An arginine on a helix of the SciE protein from Salmonella enterica stood out at this site, held by acidic side chains from both chains of the starting antibody Fv. All structures and binding effects described here were computed, and none was measured.

Target sequence, possibly a single domain: MKKTDTLPATLSALLQEYSIAEGIQMAEQQVRENPAKALCRHSLFQLLCVAGDWSRALHQLQLCARMEANYTQEARLYRELVRCEMFRHTVFSG

Starting Fv: VH: QVQLVQSGAEVKKPGSSVKVSCKASGDSIDNLDISWVRQAPGQGLEWMGGITPVLDKANYAPKFQDTVTITADKSTNTVYMEMRSLRSEDTAVYYCASFSPTEDDGELYLPWGQGTLVTVSS VL: QSALTQPASVSGSPGQSITISCTGTSSDIGDGDIISWYQQHPGKAPKLMIFDLKPFLSGVSNRFSGSKSGNTASLTISGLQVEDEADYYCSSESDDKPTTVFGGGTKLTVL

In silico complex, binder last:
């Protein structure tokens, strides 16, 4: 299966061998090859969260929720967390 | 950076149809949700419908369900809106827009096309 | 026919604060819905001014702020300036499907 040839099965395993930037590039390639596969986009979402790229992470998770309803609850929770984080940064950064 | 570029203005007769294109650059349309919004002269913004191209799934406002078709062509990274049975009341600027937030240089935005004027007159 | 209700017009003097309301049902303006505000000058495309998940947008004056209470969203413009004279639209995007509704628009006049 192409995804097992391109990405390690877990985020922990991936980060043992690759930088976050390299992991994101690999996950982006898997999404390009399998654009309608929610699992590929969810893996990219997780890596974007690790990198602190909240807006792109939200975007990928929203697409997951539109693809498969079982992601709807996670997307709602994440949006609330991102809103709290963006507000916190705005207040304390100036 | 995601950009949406629309086809040029059109002049149409009542009863005809129009097909407006919206070409995306900076990302694949498989990563976007594209909506169509129109604005008649002196009037407000009206959501017509949208498409999730990766799923080939379009949704329409009830007013437009019978006269509008929204499609996507991944090979040209382009979304189309076709409106049939045009009437003079359909004279408007037609915008495509992505309501999926994108980020450019740390700032979040929603990309909009430049608009396409469609004039329906005898 | 808009699903979101805005006043047709609002006016204020330079330096004052004004508020534009946007009211819907609980399904239109609920806890999970994303509320946006757009400014539109004549002959121009709408410009995003407020996005619910990011209280401040780069390139938008901090005089513009958004809030939501119950089923009503509000845009507040403080320190009103002549160039703020424009049409303002609220929109609500559902958090689980690709649908959007707009308010009918509010013409802001700066006297």

Numbering runs sequentially along each chain rather than by an antibody scheme. Binder residues are labelled heavy or light, and all others belong to the target.

That arginine, Arg66, formed salt bridges with heavy Asp33 and light Glu93. Heavy Asp30 and Asn31 hydrogen-bonded to Arg41, while heavy Val54 and Leu55 rested against Met67. Light Asp95 paired with Arg76, and light Asp52 with Arg83. Each variant was built on and compared with the incumbent, the best design up to that point.

## Variant 1: heavy 31

Changing heavy asparagine 31 to aspartate in CDR-H1 gave a variant expected to bind about as well as the incumbent. The hydrogen bond to Arg41 became a salt bridge, and the backbone bond to His59 persisted. The neutral amide apparently served this arginine adequately, and the substitution was not retained.

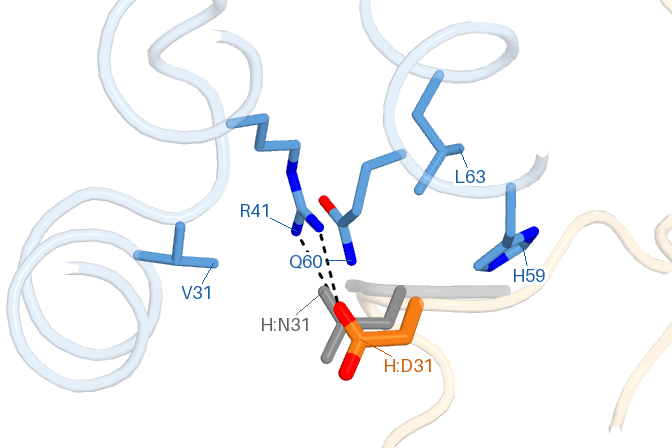
Heavy asparagine 31 to aspartate near Arg41 and His59, with the old side chain gray, the new one orange and target residues blue. Only one of the repeated predictions is pictured each time, with dashes for its possible hydrogen bonds; some don't hold up in repeat predictions, and the text doesn't count them.

## Variant 2: heavy 54 and 103, light 53

With heavy valine 54 to tryptophan, heavy glutamate 103 to glutamine and light leucine 53 to glutamine, the Fv was expected to be a much weaker binder. No reliable complex was obtained. Heavy Val54 in CDR-H2 had fitted against Pro35, Ala36 and Met67, where an indole may be too large. Heavy Glu103 had lain near the like-charged Asp53, and light Leu53 had only grazed Arg83. The cause was not isolated, and all were discarded.

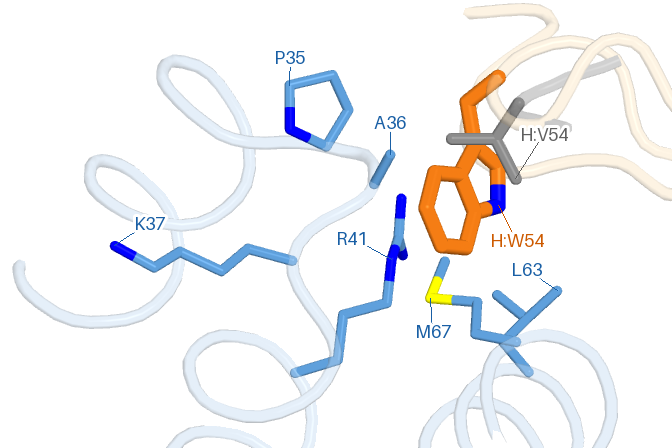
Heavy valine 54 to tryptophan near Pro35, Ala36 and Met67, overlaid on the earlier pose.

## Variant 3: light 31 and 95

Light aspartate 31 to leucine, together with light aspartate 95 to serine, left predicted binding essentially unchanged. In CDR-L3, light Ser95 gave up the Arg76 salt bridge and leaned on Arg79. In CDR-L1, previously unengaged light position 31 now met Glu80 and bonded to Arg83 through its backbone. These and other new contacts may have offset the loss. The incumbent stayed.

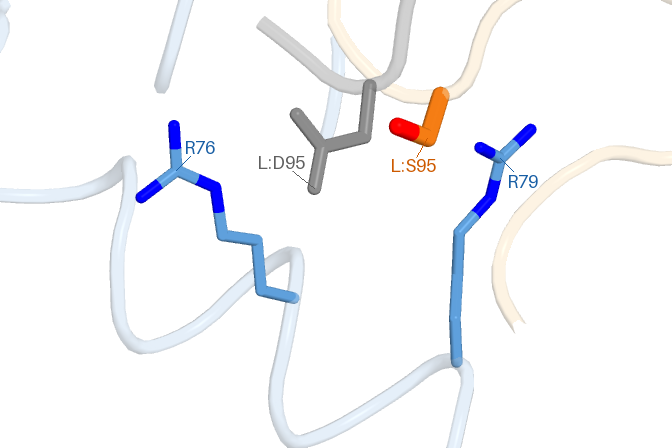
Light aspartate 95 to serine beside Arg76 and Arg79.

## Variant 4: heavy 100

Heavy serine 100 to glutamate, in CDR-H3, was expected to yield an equally strong binder. The serine had scarcely reached His59, whereas the glutamate hydrogen-bonded to it and formed a salt bridge with Arg66. Heavy Glu103 lost its contact with Ser55. Arg66 already had acidic partners, so another may have added little, and the substitution was dropped.

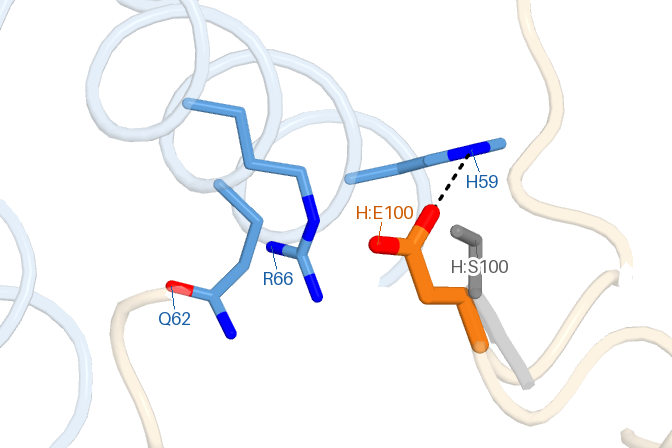
Heavy serine 100 to glutamate with His59, Gln62 and Arg66.

## Variant 5: heavy 55

A much weaker binder was expected from heavy leucine 55 to glycine, which was rejected. The leucine had covered Met67, and without it the complex could not be modelled with confidence. Glycine removes the nonpolar side chain and loosens the backbone, either of which could have undermined this part of CDR-H2.

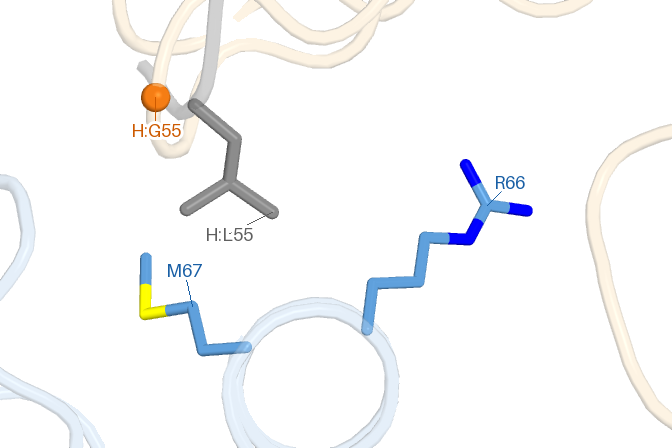
Heavy leucine 55 to glycine near Arg66 and Met67, overlaid on the earlier pose.

## Variant 6: heavy 31 and 55, light 97

Combining heavy asparagine 31 to valine, heavy leucine 55 to tyrosine and light lysine 97 to glutamine produced what was expected to be a weaker binder. The Fv docked differently. Heavy Val31, lacking the amide that had bonded to Arg41, lay against Arg76, Arg79 and Glu80. Heavy Tyr55 left Met67 for Trp54, Ser55, Leu58 and Val82, and light position 97 brushed His59 instead of Arg66. The new arrangement seemingly did not compensate for the old, and nothing was kept.

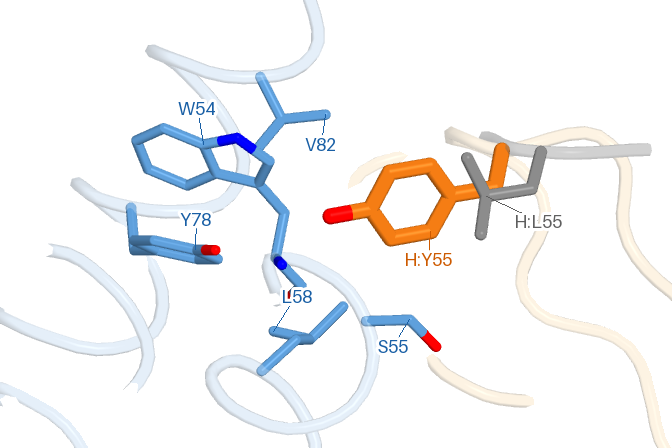
Heavy leucine 55 to tyrosine near Trp54, Ser55, Leu58 and Val82, with the old binder overlaid on the new pose.

## Variant 7: heavy 101, light 56 and 95

Heavy proline 101 to alanine, light phenylalanine 56 to methionine and light aspartate 95 to proline together made no appreciable difference to predicted binding. Heavy position 101 remained marginal, and light position 56 remained unengaged. Light Pro95 lost the Arg76 salt bridge, although the backbone of light Asp31 picked up that arginine. The bridge again appeared replaceable, and the incumbent stood.

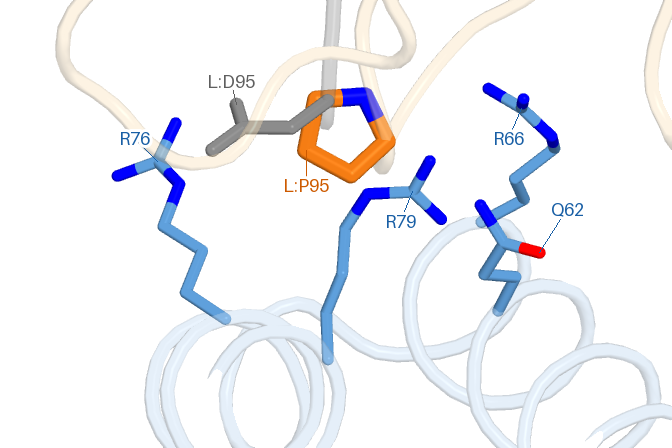
Light aspartate 95 to proline among Gln62, Arg66, Arg76 and Arg79.

## Variant 8: light 95

After light aspartate 95 to glutamate, the Fv was expected to be neither a stronger nor a weaker binder. The longer acid kept its bridge to Arg76 and also reached Arg79. Solvent competition and side-chain flexibility may have cancelled the benefit. The aspartate was kept.

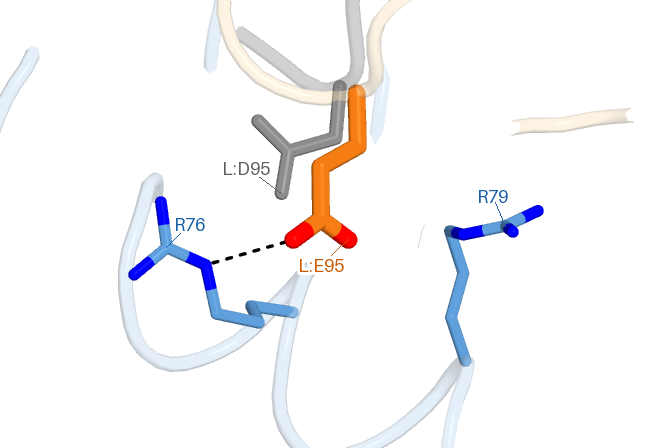
Light aspartate 95 to glutamate beside Arg76 and Arg79.

## Variant 9: heavy 31 and 55, light 93

A comparable binder was expected from heavy asparagine 31 to glycine, heavy leucine 55 to isoleucine and light glutamate 93 to aspartate. Heavy Gly31 lost the Arg41 bond but kept the backbone bond to His59. Heavy Ile55 still covered Met67, and light Asp93 in CDR-L3 still paired with Arg66. The side chain at heavy 31 thus seemed dispensable in this combination, which was not adopted.

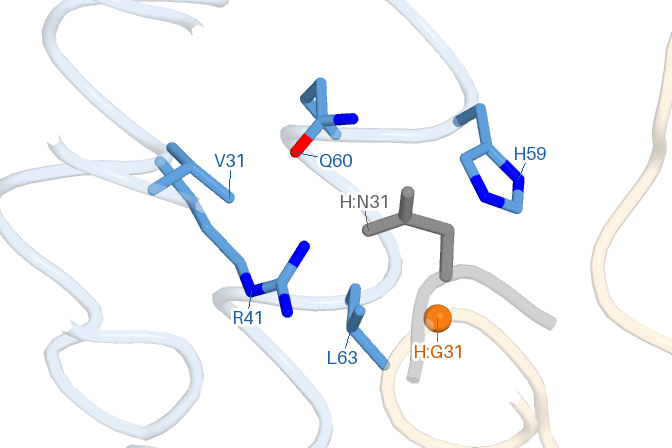
Heavy asparagine 31 to glycine near Arg41 and His59.

## Variant 10: heavy 100, light 34 and 56

Predicted binding held level with heavy serine 100 to alanine, light isoleucine 34 to valine and light phenylalanine 56 to tyrosine. Heavy Ala100 only skimmed His59, as the serine had. The shorter light Val34 in CDR-L1 largely withdrew from Arg79, and light Tyr56 found no steady partner. These contacts appeared to matter little, and the incumbent remained.

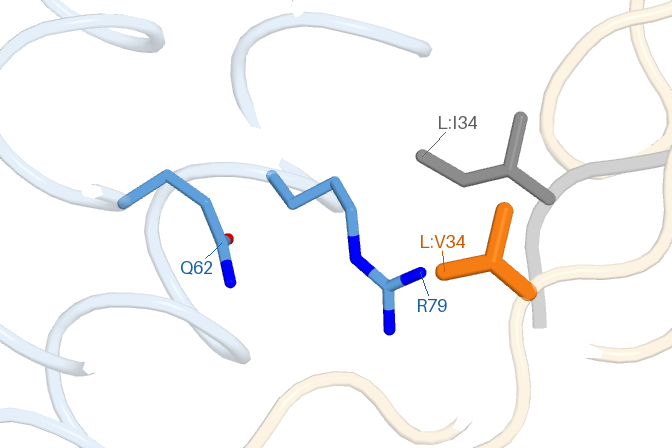
Light isoleucine 34 to valine near Gln62 and Arg79.

## Variant 11: heavy 30 and 31

Heavy aspartate 30 to methionine with heavy asparagine 31 to proline was expected to make a far weaker binder. No dependable docking emerged. The original residues had engaged Pro35, Arg41 and His59, partly through backbone hydrogen bonds. Proline may have distorted that stretch of CDR-H1, although the methionine could also have contributed. Both were rejected.

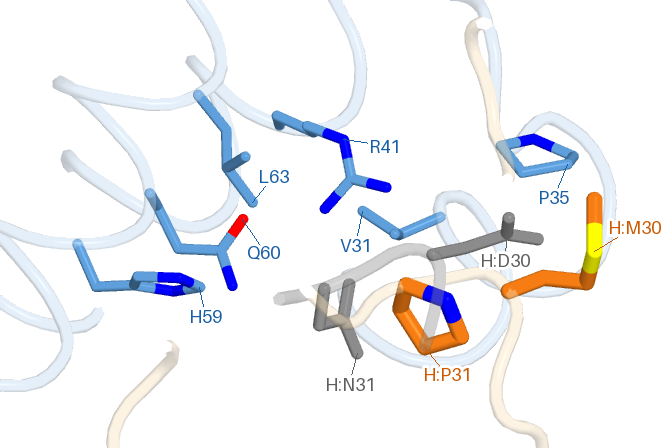
Heavy aspartate 30 to methionine and heavy asparagine 31 to proline near Pro35, Arg41 and His59.

## Variant 12: heavy 55 and 103

The variant carrying heavy leucine 55 to phenylalanine and heavy glutamate 103 to histidine was expected to be a much weaker binder. Its position on the target was uncertain. Histidine removed a negative charge from the vicinity of Asp53, but any benefit was hidden. A rigid ring may have fitted poorly where the leucine met Met67, though neither substitution was tested alone. Neither was kept.

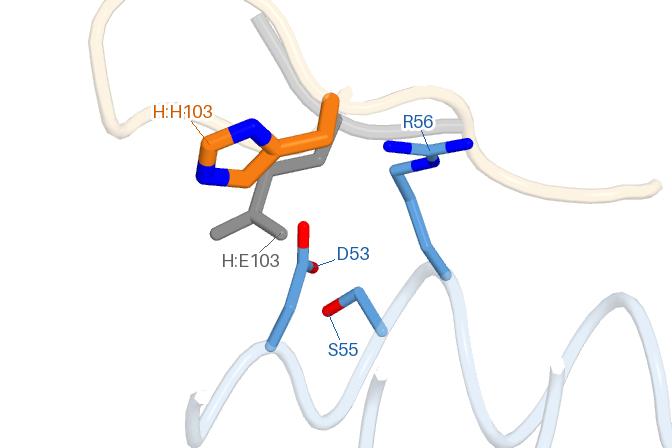
Heavy glutamate 103 to histidine near Asp53, Ser55 and Arg56, overlaid on the earlier pose.

## Variant 13: heavy 55, light 53

Heavy leucine 55 to tryptophan plus light leucine 53 to alanine was also expected to be a far weaker binder, and was discarded. The model settled on no trustworthy arrangement. Because light Leu53 in CDR-L2 had been peripheral, aromatic bulk beside Met67 was the likelier cause, consistent with the tyrosine and phenylalanine variants.

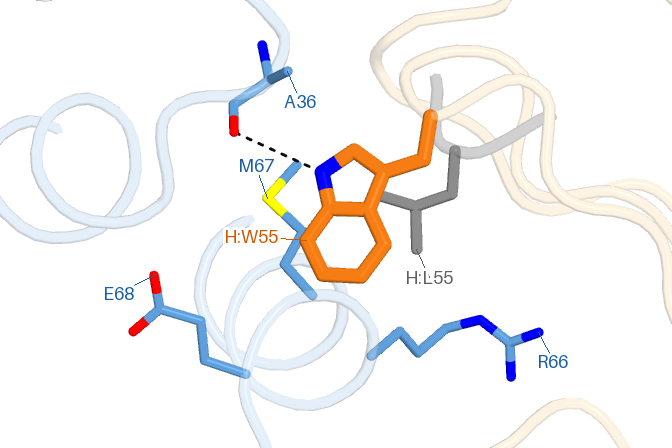
Heavy leucine 55 to tryptophan near Ala36, Arg66, Met67 and Glu68.

## Variant 14: light 32

Light glycine 32 to tyrosine, in CDR-L1, was expected to give a stronger binder. The glycine had merely brushed Arg79. The tyrosine lay against Arg76 and bonded to Arg79 through its backbone, while light Phe56 gained contact with Val82 and heavy Glu103 left Ser55. An aromatic ring suits arginine's flat, charged group and aliphatic stem, which plausibly explained the gain. This variant became the incumbent.

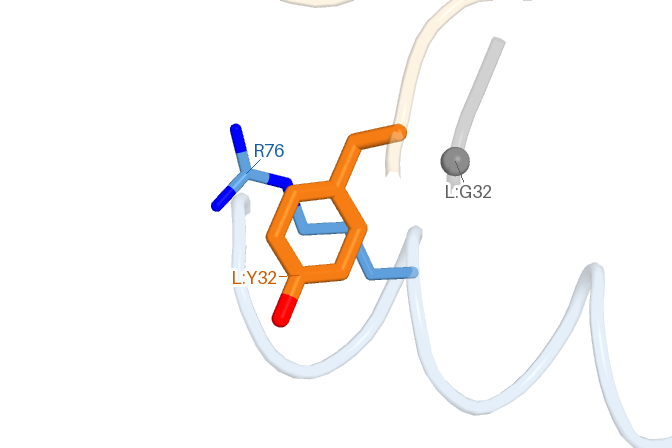
Light glycine 32 to tyrosine beside Arg76.

## Variant 15: heavy 30 and 55, light 52

Heavy aspartate 30 to alanine, heavy leucine 55 to valine and light aspartate 52 to glycine together gave an Fv expected to be a much weaker binder. The pose shifted. Heavy Ala30 kept the backbone bond to Arg41 but lost Pro35, and heavy Val55 rested on Met67. In CDR-L2, light Gly52 forfeited salt bridges to Arg79 and Arg83, and light Glu93 separated from Arg66. Losing the acid at light 52 was a plausible but unisolated cause. The set was rejected.

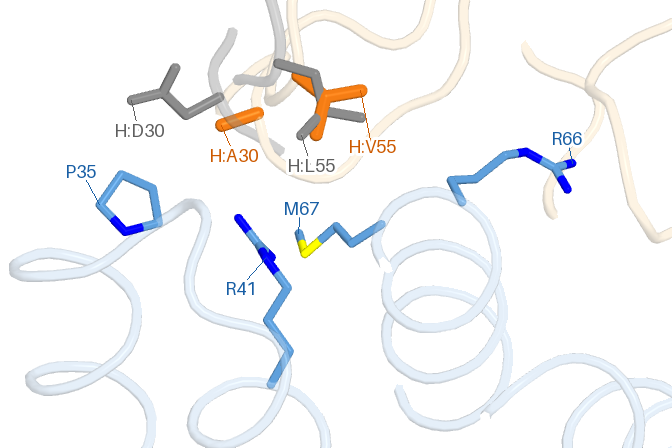
Heavy aspartate 30 to alanine and heavy leucine 55 to valine near Pro35, Arg41, Arg66 and Met67.

## Variant 16: heavy 33, light 33

A stronger binder was expected from heavy aspartate 33 to glutamate combined with light aspartate 33 to asparagine. Heavy Glu33 in CDR-H1 preserved the Arg66 salt bridge and added close contact with Leu63 and Arg66, probably through its extra methylene. Light position 33 went from grazing Arg79 to having no steady partner. The light Asp95 backbone gained bonds to Gln62 and Arg66, while the light Tyr32 bond to Arg79 and the light Phe56 contact with Val82 lapsed. Credit could not be divided, and both substitutions entered the incumbent.

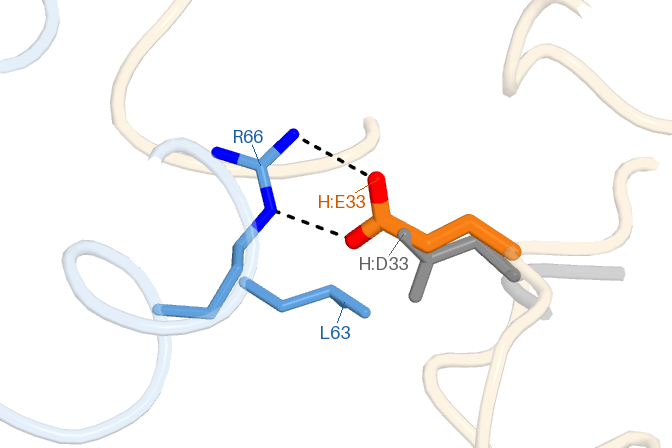
Heavy aspartate 33 to glutamate with Leu63 and Arg66.

## Variant 17: heavy 55 and 100, light 93

With heavy leucine 55 to isoleucine, heavy serine 100 to threonine and light glutamate 93 to aspartate, the Fv was expected to be a stronger binder. Heavy Ile55 maintained contact with Arg66 and Met67, as heavy Thr100 did with His59. Light Asp93 lost the Arg66 bridge, while the backbones of light Asp31 and Asn33 gained bonds to Arg83. The contacts did not clearly explain the gain. The isoleucine and aspartate had also appeared in the neutral variant 9, so the threonine or the altered background may have mattered. All were carried forward.

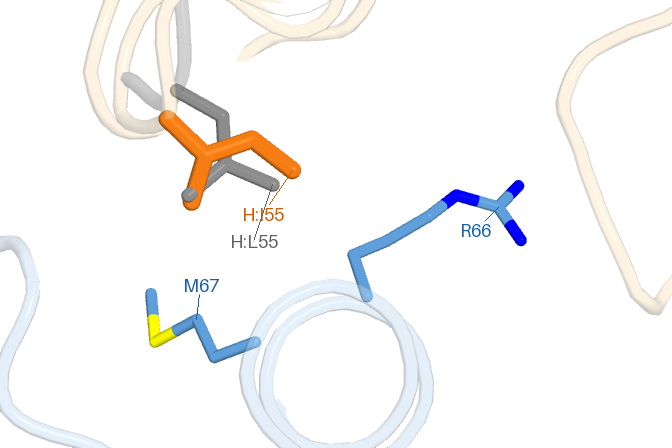
Heavy leucine 55 to isoleucine beside Arg66 and Met67.

## Variant 18: light 54

Light lysine 54 to asparagine, in CDR-L2, was expected to bind much like the incumbent. Both side chains rested against Met86, suggesting that this contact did not need the charge. The lysine stayed.

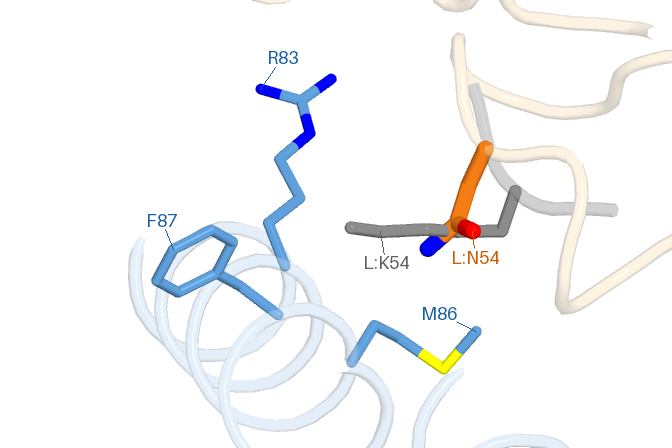
Light lysine 54 to asparagine near Arg83, Met86 and Phe87.

## The resulting design

Variant 17 was the best overall and was expected to be a far stronger binder than the starting Fv, with a confidently modelled interface. It had acquired heavy Glu33, Ile55 and Thr100, and light Tyr32, Asn33 and Asp93.

Final Fv: VH: QVQLVQSGAEVKKPGSSVKVSCKASGDSIDNLEISWVRQAPGQGLEWMGGITPVIDKANYAPKFQDTVTITADKSTNTVYMEMRSLRSEDTAVYYCASFTPTEDDGELYLPWGQGTLVTVSS VL: QSALTQPASVSGSPGQSITISCTGTSSDIGDYNIISWYQQHPGKAPKLMIFDLKPFLSGVSNRFSGSKSGNTASLTISGLQVEDEADYYCSSDSDDKPTTVFGGGTKLTVL

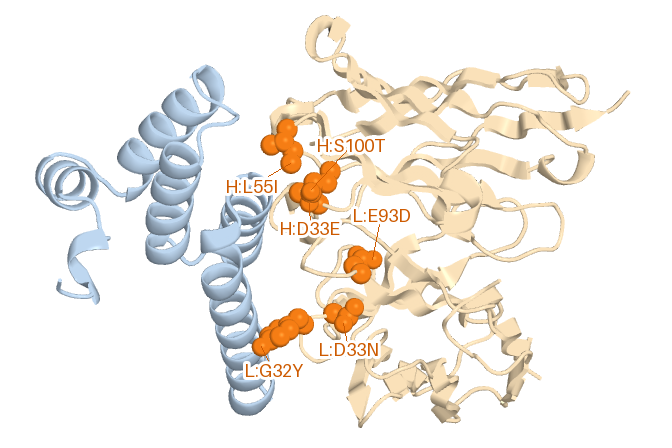
The final complex, with the target pale blue, the binder pale orange and side chains that differ from the start as orange spheres.

The predictions favored acids that met the target's arginines closely: glutamate at heavy 33 against Arg66 and Leu63, and aspartate at light 52 between Arg79 and Arg83. Tyrosine at light 32, against Arg76, was the only substitution that improved predicted binding by itself. Extra salt bridges from heavy 31, heavy 100 or light 95 brought no advantage, and those from light 93 and 95 appeared replaceable.

The nonpolar patch of Pro35, Ala36 and Met67 was best served by branched aliphatic residues, with valine at heavy 54 and leucine or isoleucine at heavy 55. Backbone bonds from heavy 30 and 31 to Arg41 and His59, and from CDR-L1 to Arg83, completed the favored arrangement. The predictions argued against glycine at heavy 55 and, with less certainty because other substitutions accompanied them, against aromatic rings at heavy 54 or 55, proline at heavy 31 and removal of the acid at light 52.